Nanobody design against a WSC domain-containing protein

The target is a WSC domain-containing protein from Psathyrellaceae.

Target sequence: MTIEKCIASCDAAEYKYAGLEFGNCDSVIQEPGAEVEATDCAMTCTGNANQTCGGPSRLNIFDSGRPAPQTVQALEVATGTWNYTGCYTDTAAGRTLSFGINIPGGATVESCTAACTASSAGPFPLSGVENRNECWCGHELGETADLVAHEQCRGVCTADHSQFCGNANRISVYTFTPSAEPPAPVCQSGKVSNFTLVAEYKEPEEGGPTSVNLKVVAVEMASNVVWTILSVCFWPYRC

Starting nanobody, numbered sequentially along the chain: QVQLVESGGGLVQPGRSLRLSCAASGYILSYYYTAWYRQAPGKQRELVASIDYYGTINYADSVKGRFTISRDNGKNTVYLQMNSLKPEDTAVYYCNVGRKLYWGQGTQVTVSS

Predicted structure:
């Protein structure tokens, strides 16, 4: 390993930092630690003995000048917004989000939230990115999930080095907020769209004296003269 | 901002009924696990009733047959119908969404003669 090989590899993958430690290249650097004396980073590189490649527990760090990776705080989509909710513990023995989705090439916040939205097992209101490349979805946080410091989820996403995707045993959780509340009931004088009120009956649940949820049964049209099938159309709630 | 608003608590005599409501804004309750918990003075918070995404309902043994959890998706509201109330039901009742995710501020229920 040489400095040039490490820098070229990290730069080609669009990482901000290239680190050399104990003769190895490290591209997944969250934040540089305290600066140390040059003599602490005097270990020779295996591919070029005229170069230094850090030391035991000491990194030579090279900065590409790219912006630092960020936690995606909010992601706006057509139907609403995915908001960062927090960094949670996660383990195979106690999953924080229970539905794993494989994303070829690794997850980003964008691809994971889209996959959780589009999944046939969903829609899921919770998405999470973990271990730099994993996507998880759910309807709840698992019983063993604990909120931890945000800094524990600063693993750079393998598929997008501008953002964080949780960390080992740490999941960055996102919660979906629709852009609008569900539509309020529309009150009309016996009409909704092209349907005319045919009958009224009282909904059993509340027993309210003035509210009627009318279910107009619209059925498959009789394709011959033998039968007519009625189906139920759901209207917006009447007041 | 996501908000949970509990209501319907109060002081009632034994044998009476109350209906608690938990209304949410900013998200769709039917997509989540939702539950009612309670905490009596000096006790740990305990599950009272839950309804999950799939509609599966669970009750604590102490309330089974007396309490009913329900969800009105059109009103984005979860209810707890509490019948045949006992002094032992005296507690602060909390709405919960997503298990570890969101908690309401709680509503006091007091059952005493």
């Amino acid at each position: 390993m040489t400095i040039e090989k490490c820098i070229a590899s990290c730069d080609a993958a669009e990482y901000k930092y290239a680190g050399l430690e104990f003769g190895n290249c490290d591209s997944v650097i969250q934040e540089p630690g305290a600066e140390v004396e040059a003599t602490d980073c005097a270990m020779t590189c295996t591919g070029n003995a005229n170069q230094t490649c850090g030391g035991p527990s000491r990194l030579n760090i090279f900065d590409s000048g790219r912006p630092a990776p960020q936690t995606v705080q909010a992601l706006e989509v057509a139907t609403g917004t995915w908001n960062y909710t927090g960094c949670y513990t996660d383990t195979a023995a106690g999953r924080t989000l229970s539905f794993g989705i494989n994303i070829p090439g690794g997850a980003t916040v964008e691809s994971c939230t889209a996959a959780c939205t589009a999944s046939s097992a969903g829609p899921f209101p919770l998405s999470g990115v973990e271990n730099r490349n994993e996507c998880w979805c759910g309807h709840e946080l698992g019983e063993t999930a604990d909120l931890v410091a945000h800094e524990q989820c600063r693993g750079v996403c393998t598929a997008d080095h501008s953002q964080f995707c949780g960390n080992a045993n740490r999941i960055s959780v996102y919660t979906f907020t629709p852009s609008a509340e569900p539509p309020a009931p529309v009150c009309q004088s016996g009409k909704v769209s092209n349907f005319t009120l045919v009958a009224e009956y009282k909904e059993p649940e509340e027993g309210g004296p003035t509210s009627v949820n009318l279910k107009v049964v619209a059925v498959e049209m009789a394709s011959n003269v033998v039968w007519t099938i009625l189906s139920v159309c759901f209207w917006p709630y009447r007041c | 901002q996501v908000q949970l608003v509990e209501s319907g608590g109060g002081l009632v005599q034994p044998g009476r009924s109350l209906r608690l409501s938990c209304a949410a804004s900013g998200y769709i309750l039917s997509y989540y696990y939702t539950a009612w918990y309670r905490q009596a003075p000096g006790k740990q918070r305990e599950l009272v009733a839950s309804i999950d995404y799939y509609g599966t309902i669970n009750y604590a043994d102490s309330v089974k047959g007396r309490f009913t959890i329900s969800r009105d998706n059109g009103k984005n509201t979860v209810y707890l119908q509490m019948n045949s109330l006992k002094p032992e039901d005296t507690a602060v009742y909390y709405c919960n969404v997503g298990r570890k995710l969101y908690w309401g501020q709680g509503t006091q229920v007091t059952v005493s003669s």

All structures and binding outcomes here are computed predictions, with no affinity measurements behind them.

The first step makes G26A and Y102W in the starting nanobody. Gly26 in CDR1 grazes target Phe176, Thr177 and Pro178, and Tyr102 in CDR3 grazes target Thr175. The pair is predicted to diminish binding, so the start remains the reference. Ala26 and Trp102 rest on target Thr177 and Thr175, but the nanobody shifts and its Tyr31 loses a backbone hydrogen bond to target His139. Added bulk may pull CDR1 out of register.

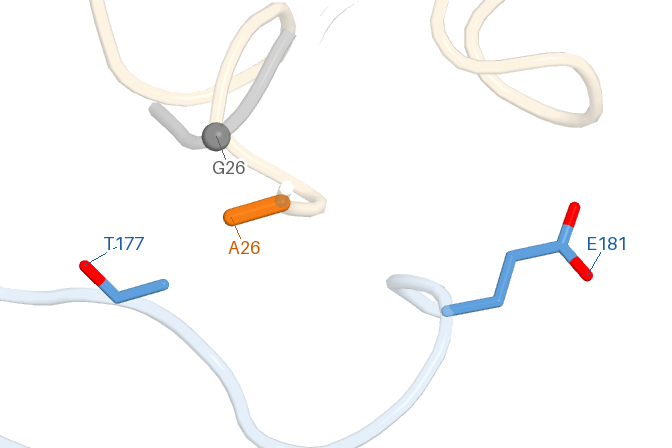
G26A near target Thr177 and Glu181, with the old side chain gray, the new one orange and target residues blue. Dashes in these pictures mark polar contacts in a single prediction; the text counts only contacts that most of the models share.

Next come Y32F, K100R and Y102Q. In CDR1, Tyr32 lies against target Pro125 and Leu126. In CDR3, Lys100 touches target Leu141 and Glu143, hydrogen-bonds to the backbone of Glu143 and Ala145, and forms a salt bridge with Asp146, while Tyr102 only brushes target Thr175. This combination is predicted to boost binding and becomes the reference. Phe32 keeps the same contacts, Arg100 adds packing on target Ala145, and Gln102 makes no lasting contact. Arginine's broad, charged tip may suit this acidic loop, though no mutation can be credited alone.

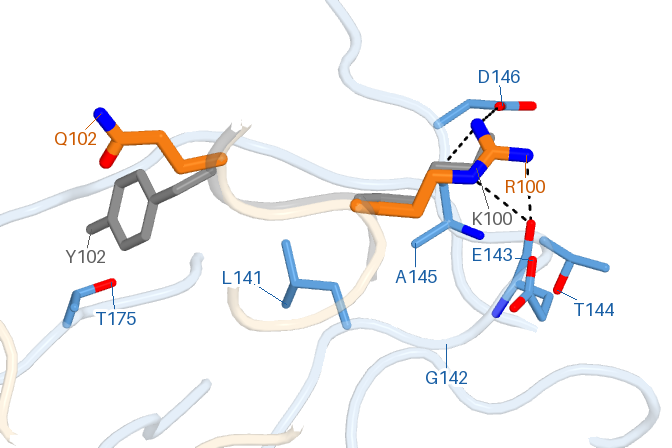
K100R and Y102Q with target Leu141 through Asp146 and Thr175.

I28T and L101I alter two nonpolar contacts: binder Ile28 sits on target Pro178, and binder Leu101 on target Leu126 and Leu141. Predicted binding diminishes sharply. Thr28 hardly reaches the proline, Ile101 still meets both leucines, and distant contacts with target Glu205 through Gly207 weaken. Lost nonpolar surface or the altered branching at 101 could be responsible.

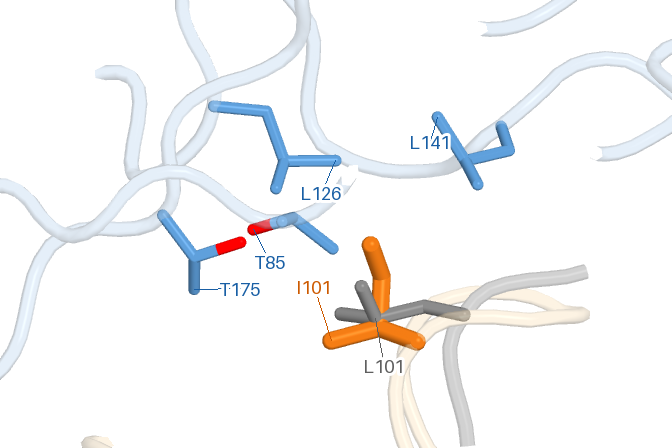
L101I among target Thr85, Leu126, Leu141 and Thr175.

The next step combines Y33R and Y53K. Binder Tyr33 pairs its backbone with target His139 and leans on Glu140. Tyr53 in CDR2 lies on target His139 and hydrogen-bonds to the backbone of Gly122. The mutations are predicted to diminish binding greatly, and no reliable complex emerges. Despite the nearby acid, flexible positive side chains may be poor substitutes for the rings around the target histidine.

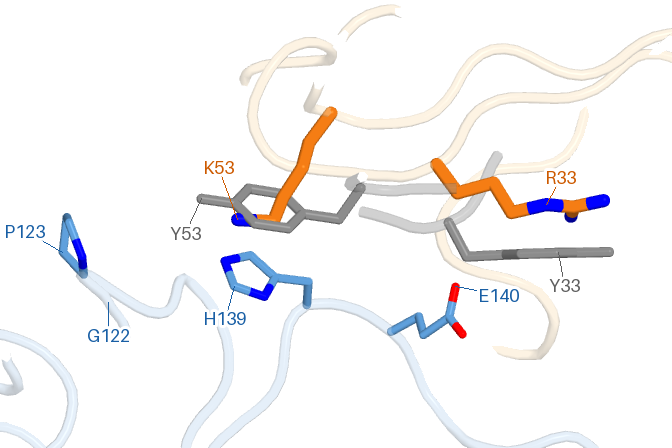
Y33R and Y53K beside target Gly122, Pro123, His139 and Glu140.

Y53S removes the same CDR2 ring from target His139, while G98R replaces a CDR3 glycine whose backbone pairs with target Leu141. A large drop in binding is predicted, with the nanobody's placement uncertain. Such close backbone pairing may leave no room for arginine, and serine cannot supply the ring's packing.

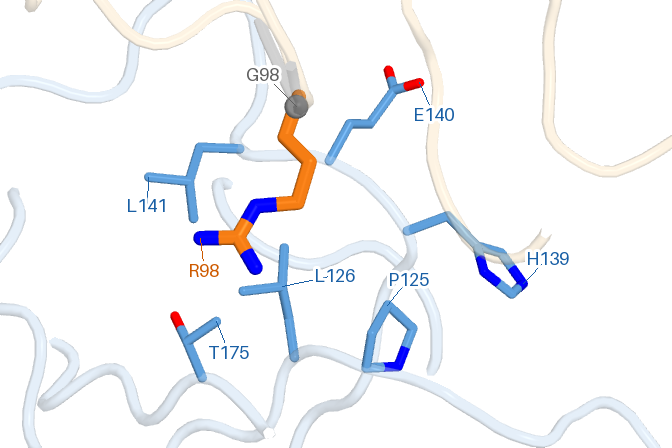
G98R overlaid on the reference pose, near target Leu126, His139, Glu140 and Leu141.

F32L and R99D change binder Phe32, which covers target Pro125 and Leu126, and binder Arg99, which forms salt bridges with target Glu140 and Glu143. Together they are predicted to diminish binding severely. The model finds no dependable pose. Aspartate would face acids that arginine complemented, making repulsion a likely contributor.

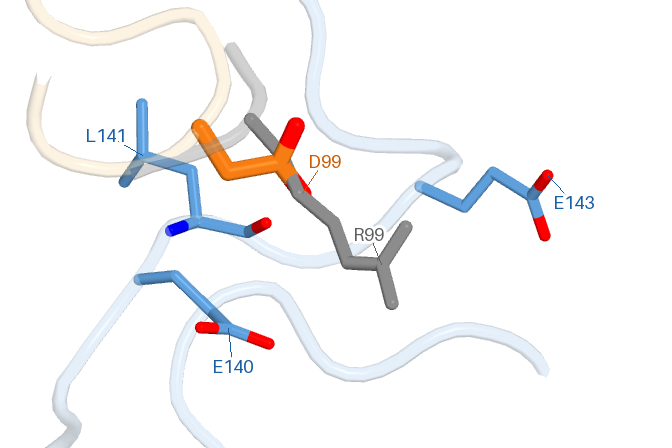
R99D beside target Glu140, Leu141 and Glu143.

G26T is then paired with R100N. Binder Gly26 skims target Phe176 through Pro178, and binder Arg100 runs along the target loop from Leu141 to Asp146. Modelled binding falls steeply. Thr26 meets target Thr177 and the pose moves. Asn100 still hydrogen-bonds to the target backbone but lacks the Asp146 salt bridge, suggesting that a short, neutral amide is not enough here.

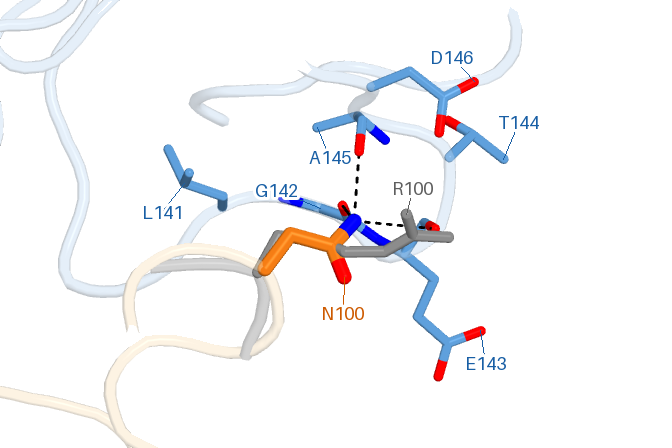
R100N along target Leu141 through Asp146.

The following step makes G26L, Y53D and G98N, at the binder's light contact near target Thr177, its ring on target His139 and its backbone pairing with target Leu141. These are predicted to diminish binding heavily, leaving no credible docked structure. Crowding at either glycine or loss of the ring could explain it.

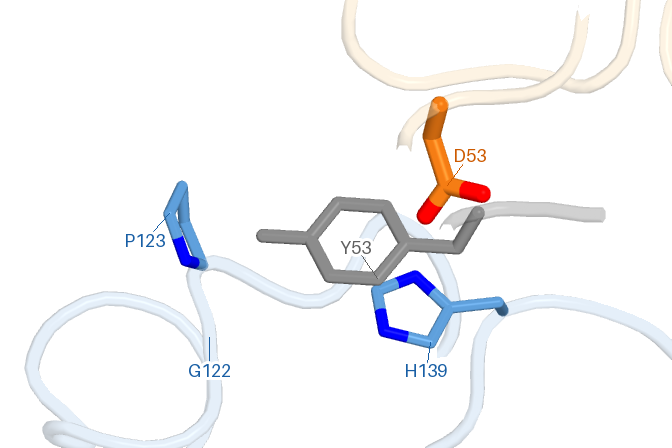
Y53D near target Gly122, Pro123 and His139.

Y31F and Y33F each remove a hydroxyl from CDR1. Binder Tyr31 rests on target Pro123 and Pro125, binder Tyr33 on target Glu140, and both use their backbones to hydrogen-bond to target His139. Predicted binding is essentially unchanged, and the reference stays. The phenylalanines reproduce these contacts, so the hydroxyls appear dispensable.

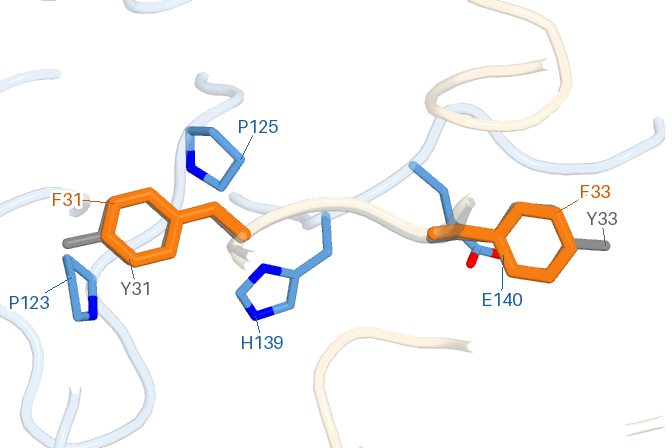
Y31F and Y33F with target Pro123, Pro125, His139 and Glu140.

G26A returns with Y53L. Binder Gly26 lies loosely by target Thr177, and binder Tyr53 bridges target Gly122 and His139. The model predicts greatly diminished binding and cannot settle on a pose. Since G26A appeared in a milder loss earlier, suspicion falls on Leu53, which offers neither a flat ring nor a hydroxyl.

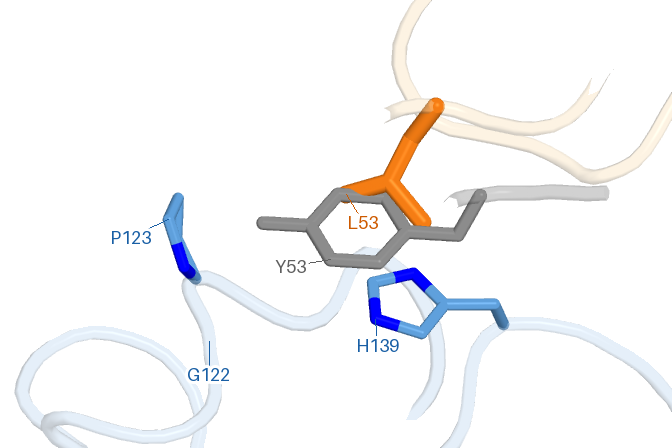
Y53L near target Gly122, Pro123 and His139.

Y31V, Y33F and Y53G change the binder tyrosines around target His139, which also reach Pro123, Pro125, Glu140 and Gly122. This set is predicted to diminish binding by a wide margin. Val31 loses regular contact, Phe33 and Gly53 scarcely meet the target, and the nanobody shifts, breaking framework bonds to target Glu205 and Glu206. Phe33 was tolerated before, so the smaller residues at 31 and 53 are the likelier causes.

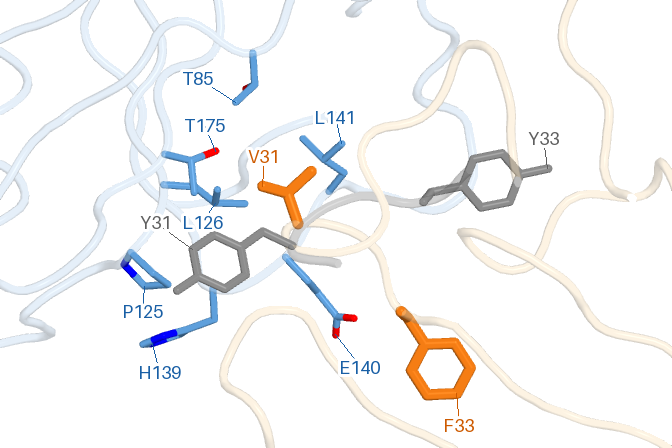
Y31V and Y33F with target Pro125, Leu126, His139, Glu140 and Leu141.

Y31L and Y33N replace the binder rings that rest on target Pro123 and Pro125 and on target Glu140, respectively. The pair is predicted to boost binding and is carried forward as the reference. Leu31 gives up target Pro123 but retains Pro125, and both positions keep their backbone bonds to target His139. Asn33 adds packing on that histidine and a hydrogen bond to target Glu140, while binder Arg100 gains backbone pairing with target Leu141. Smaller side chains may let the loops seat more closely, although the two contributions are not separated.

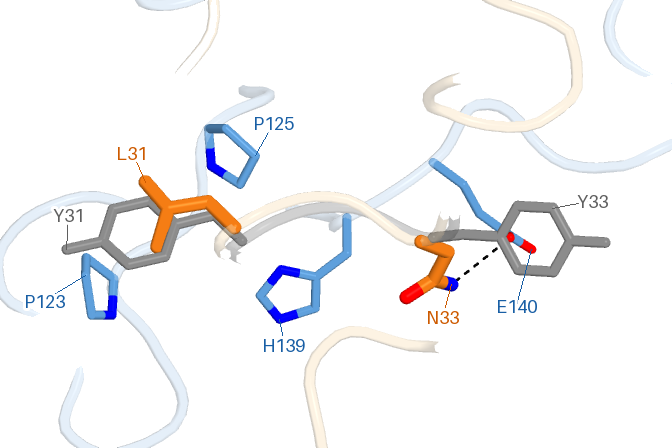
Y31L and Y33N with target Pro123, Pro125, His139 and Glu140.

L31Y, F32Y and N33Y restore the starting CDR1. In the reference, binder Leu31 and Phe32 share target Pro125, Phe32 also touches Leu126, and binder Asn33 bonds to target His139 and Glu140. The reversion is predicted to diminish binding. Tyr31 regains target Pro123 and Tyr32 packs as before, but Tyr33 lacks the hydrogen bond to target Glu140 and the pose shifts. That polar contact may matter more than extra ring surface.

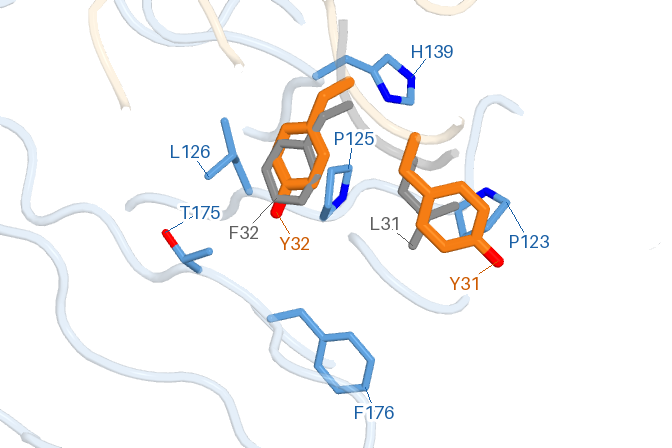
L31Y and F32Y near target Pro123, Pro125, Leu126 and His139.

Another step makes F32P, N33D and G98N. Binder Phe32 covers target Pro125 and Leu126, while binder Asn33 and Gly98 pair with the target backbone at His139 and Leu141. Binding is predicted to diminish drastically, and no trustworthy pose results. Proline could distort CDR1, aspartate could repel target Glu140, and asparagine could crowd the CDR3 pairing.

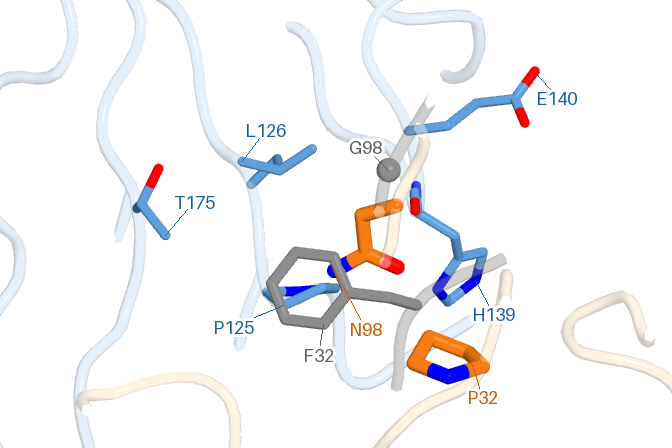
F32P and G98N overlaid on the reference pose, near target Pro125, Leu126, His139 and Glu140.

L31Y and F32T change the binder residues that meet over target Pro125. The prediction is a large loss of binding, without a well-defined complex. Tyr31 is present in several designs that dock, so the likelier problem is Thr32, a small polar residue facing a nonpolar patch.

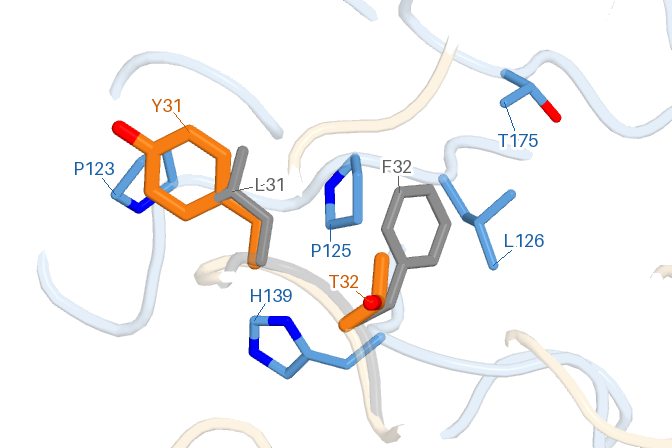
L31Y and F32T overlaid on the reference pose, near target Pro123, Pro125, Leu126 and His139.

N33S, Y54V and R100L alter the binder's hydrogen bond to target Glu140, a faint CDR2 contact with target Ala121, and the arginine reaching target Asp146. They are predicted to diminish binding substantially. Ser33 still bonds to target His139 and Glu140, Val54 makes no persistent contact, and Leu100 keeps only its packing on target Leu141. Losing the arginine's salt bridge and hydrogen bonds is the most plausible cause.

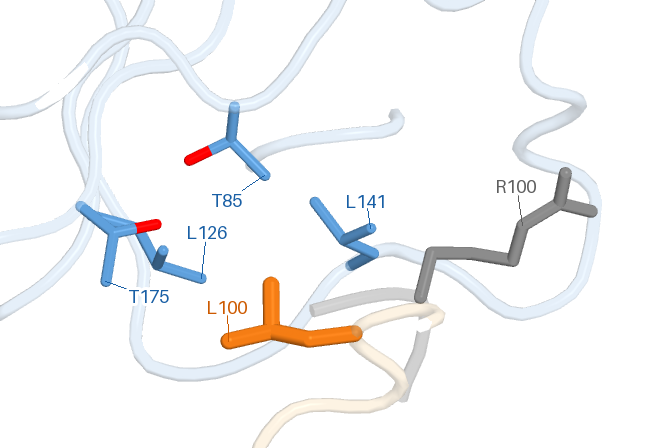
R100L with the earlier binder overlaid on the new pose, near target Thr85, Leu126, Leu141 and Thr175.

The best design carries Y31L, Y32F, Y33N, K100R and Y102Q. It has a confidently modelled interface and is predicted to bind far better than the start.

Final nanobody: QVQLVESGGGLVQPGRSLRLSCAASGYILSLFNTAWYRQAPGKQRELVASIDYYGTINYADSVKGRFTISRDNGKNTVYLQMNSLKPEDTAVYYCNVGRRLQWGQGTQVTVSS

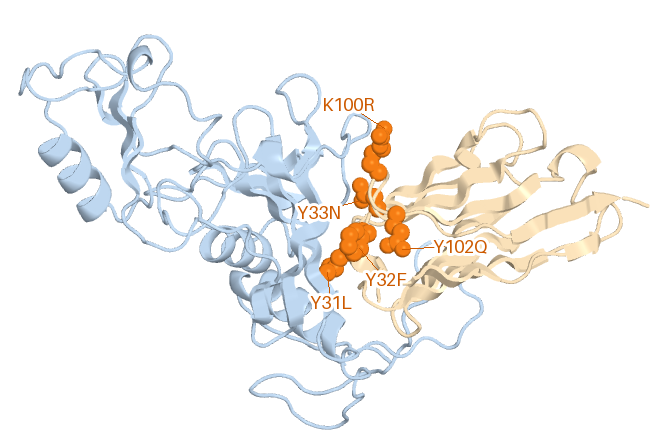
The whole final complex, with the target pale blue, the binder pale orange and side chains that differ from the start as orange spheres.

The predictions favor a binder that pairs its backbone with target His139 and Leu141, through positions 31 and 33 in CDR1 and 98 and 100 in CDR3. In CDR1 they favor leucine at 31 together with asparagine at 33, and an aromatic ring at 32 over target Pro125 and Leu126. Binder Tyr53 covers target His139, Ile28 and Leu101 supply nonpolar packing, and Arg99 and Arg100 complement target Glu140, Glu143 and Asp146. The framework and CDR2 add contacts with target Glu205 through Gly207.

The changes to avoid are side chains at binder Gly26 or Gly98, replacement of Tyr53, a nonaromatic residue at 32, acids facing target Glu140, and loss of positive charge at 99 or 100. Each was tried only alongside other mutations, so these preferences are inferences from the predicted pattern.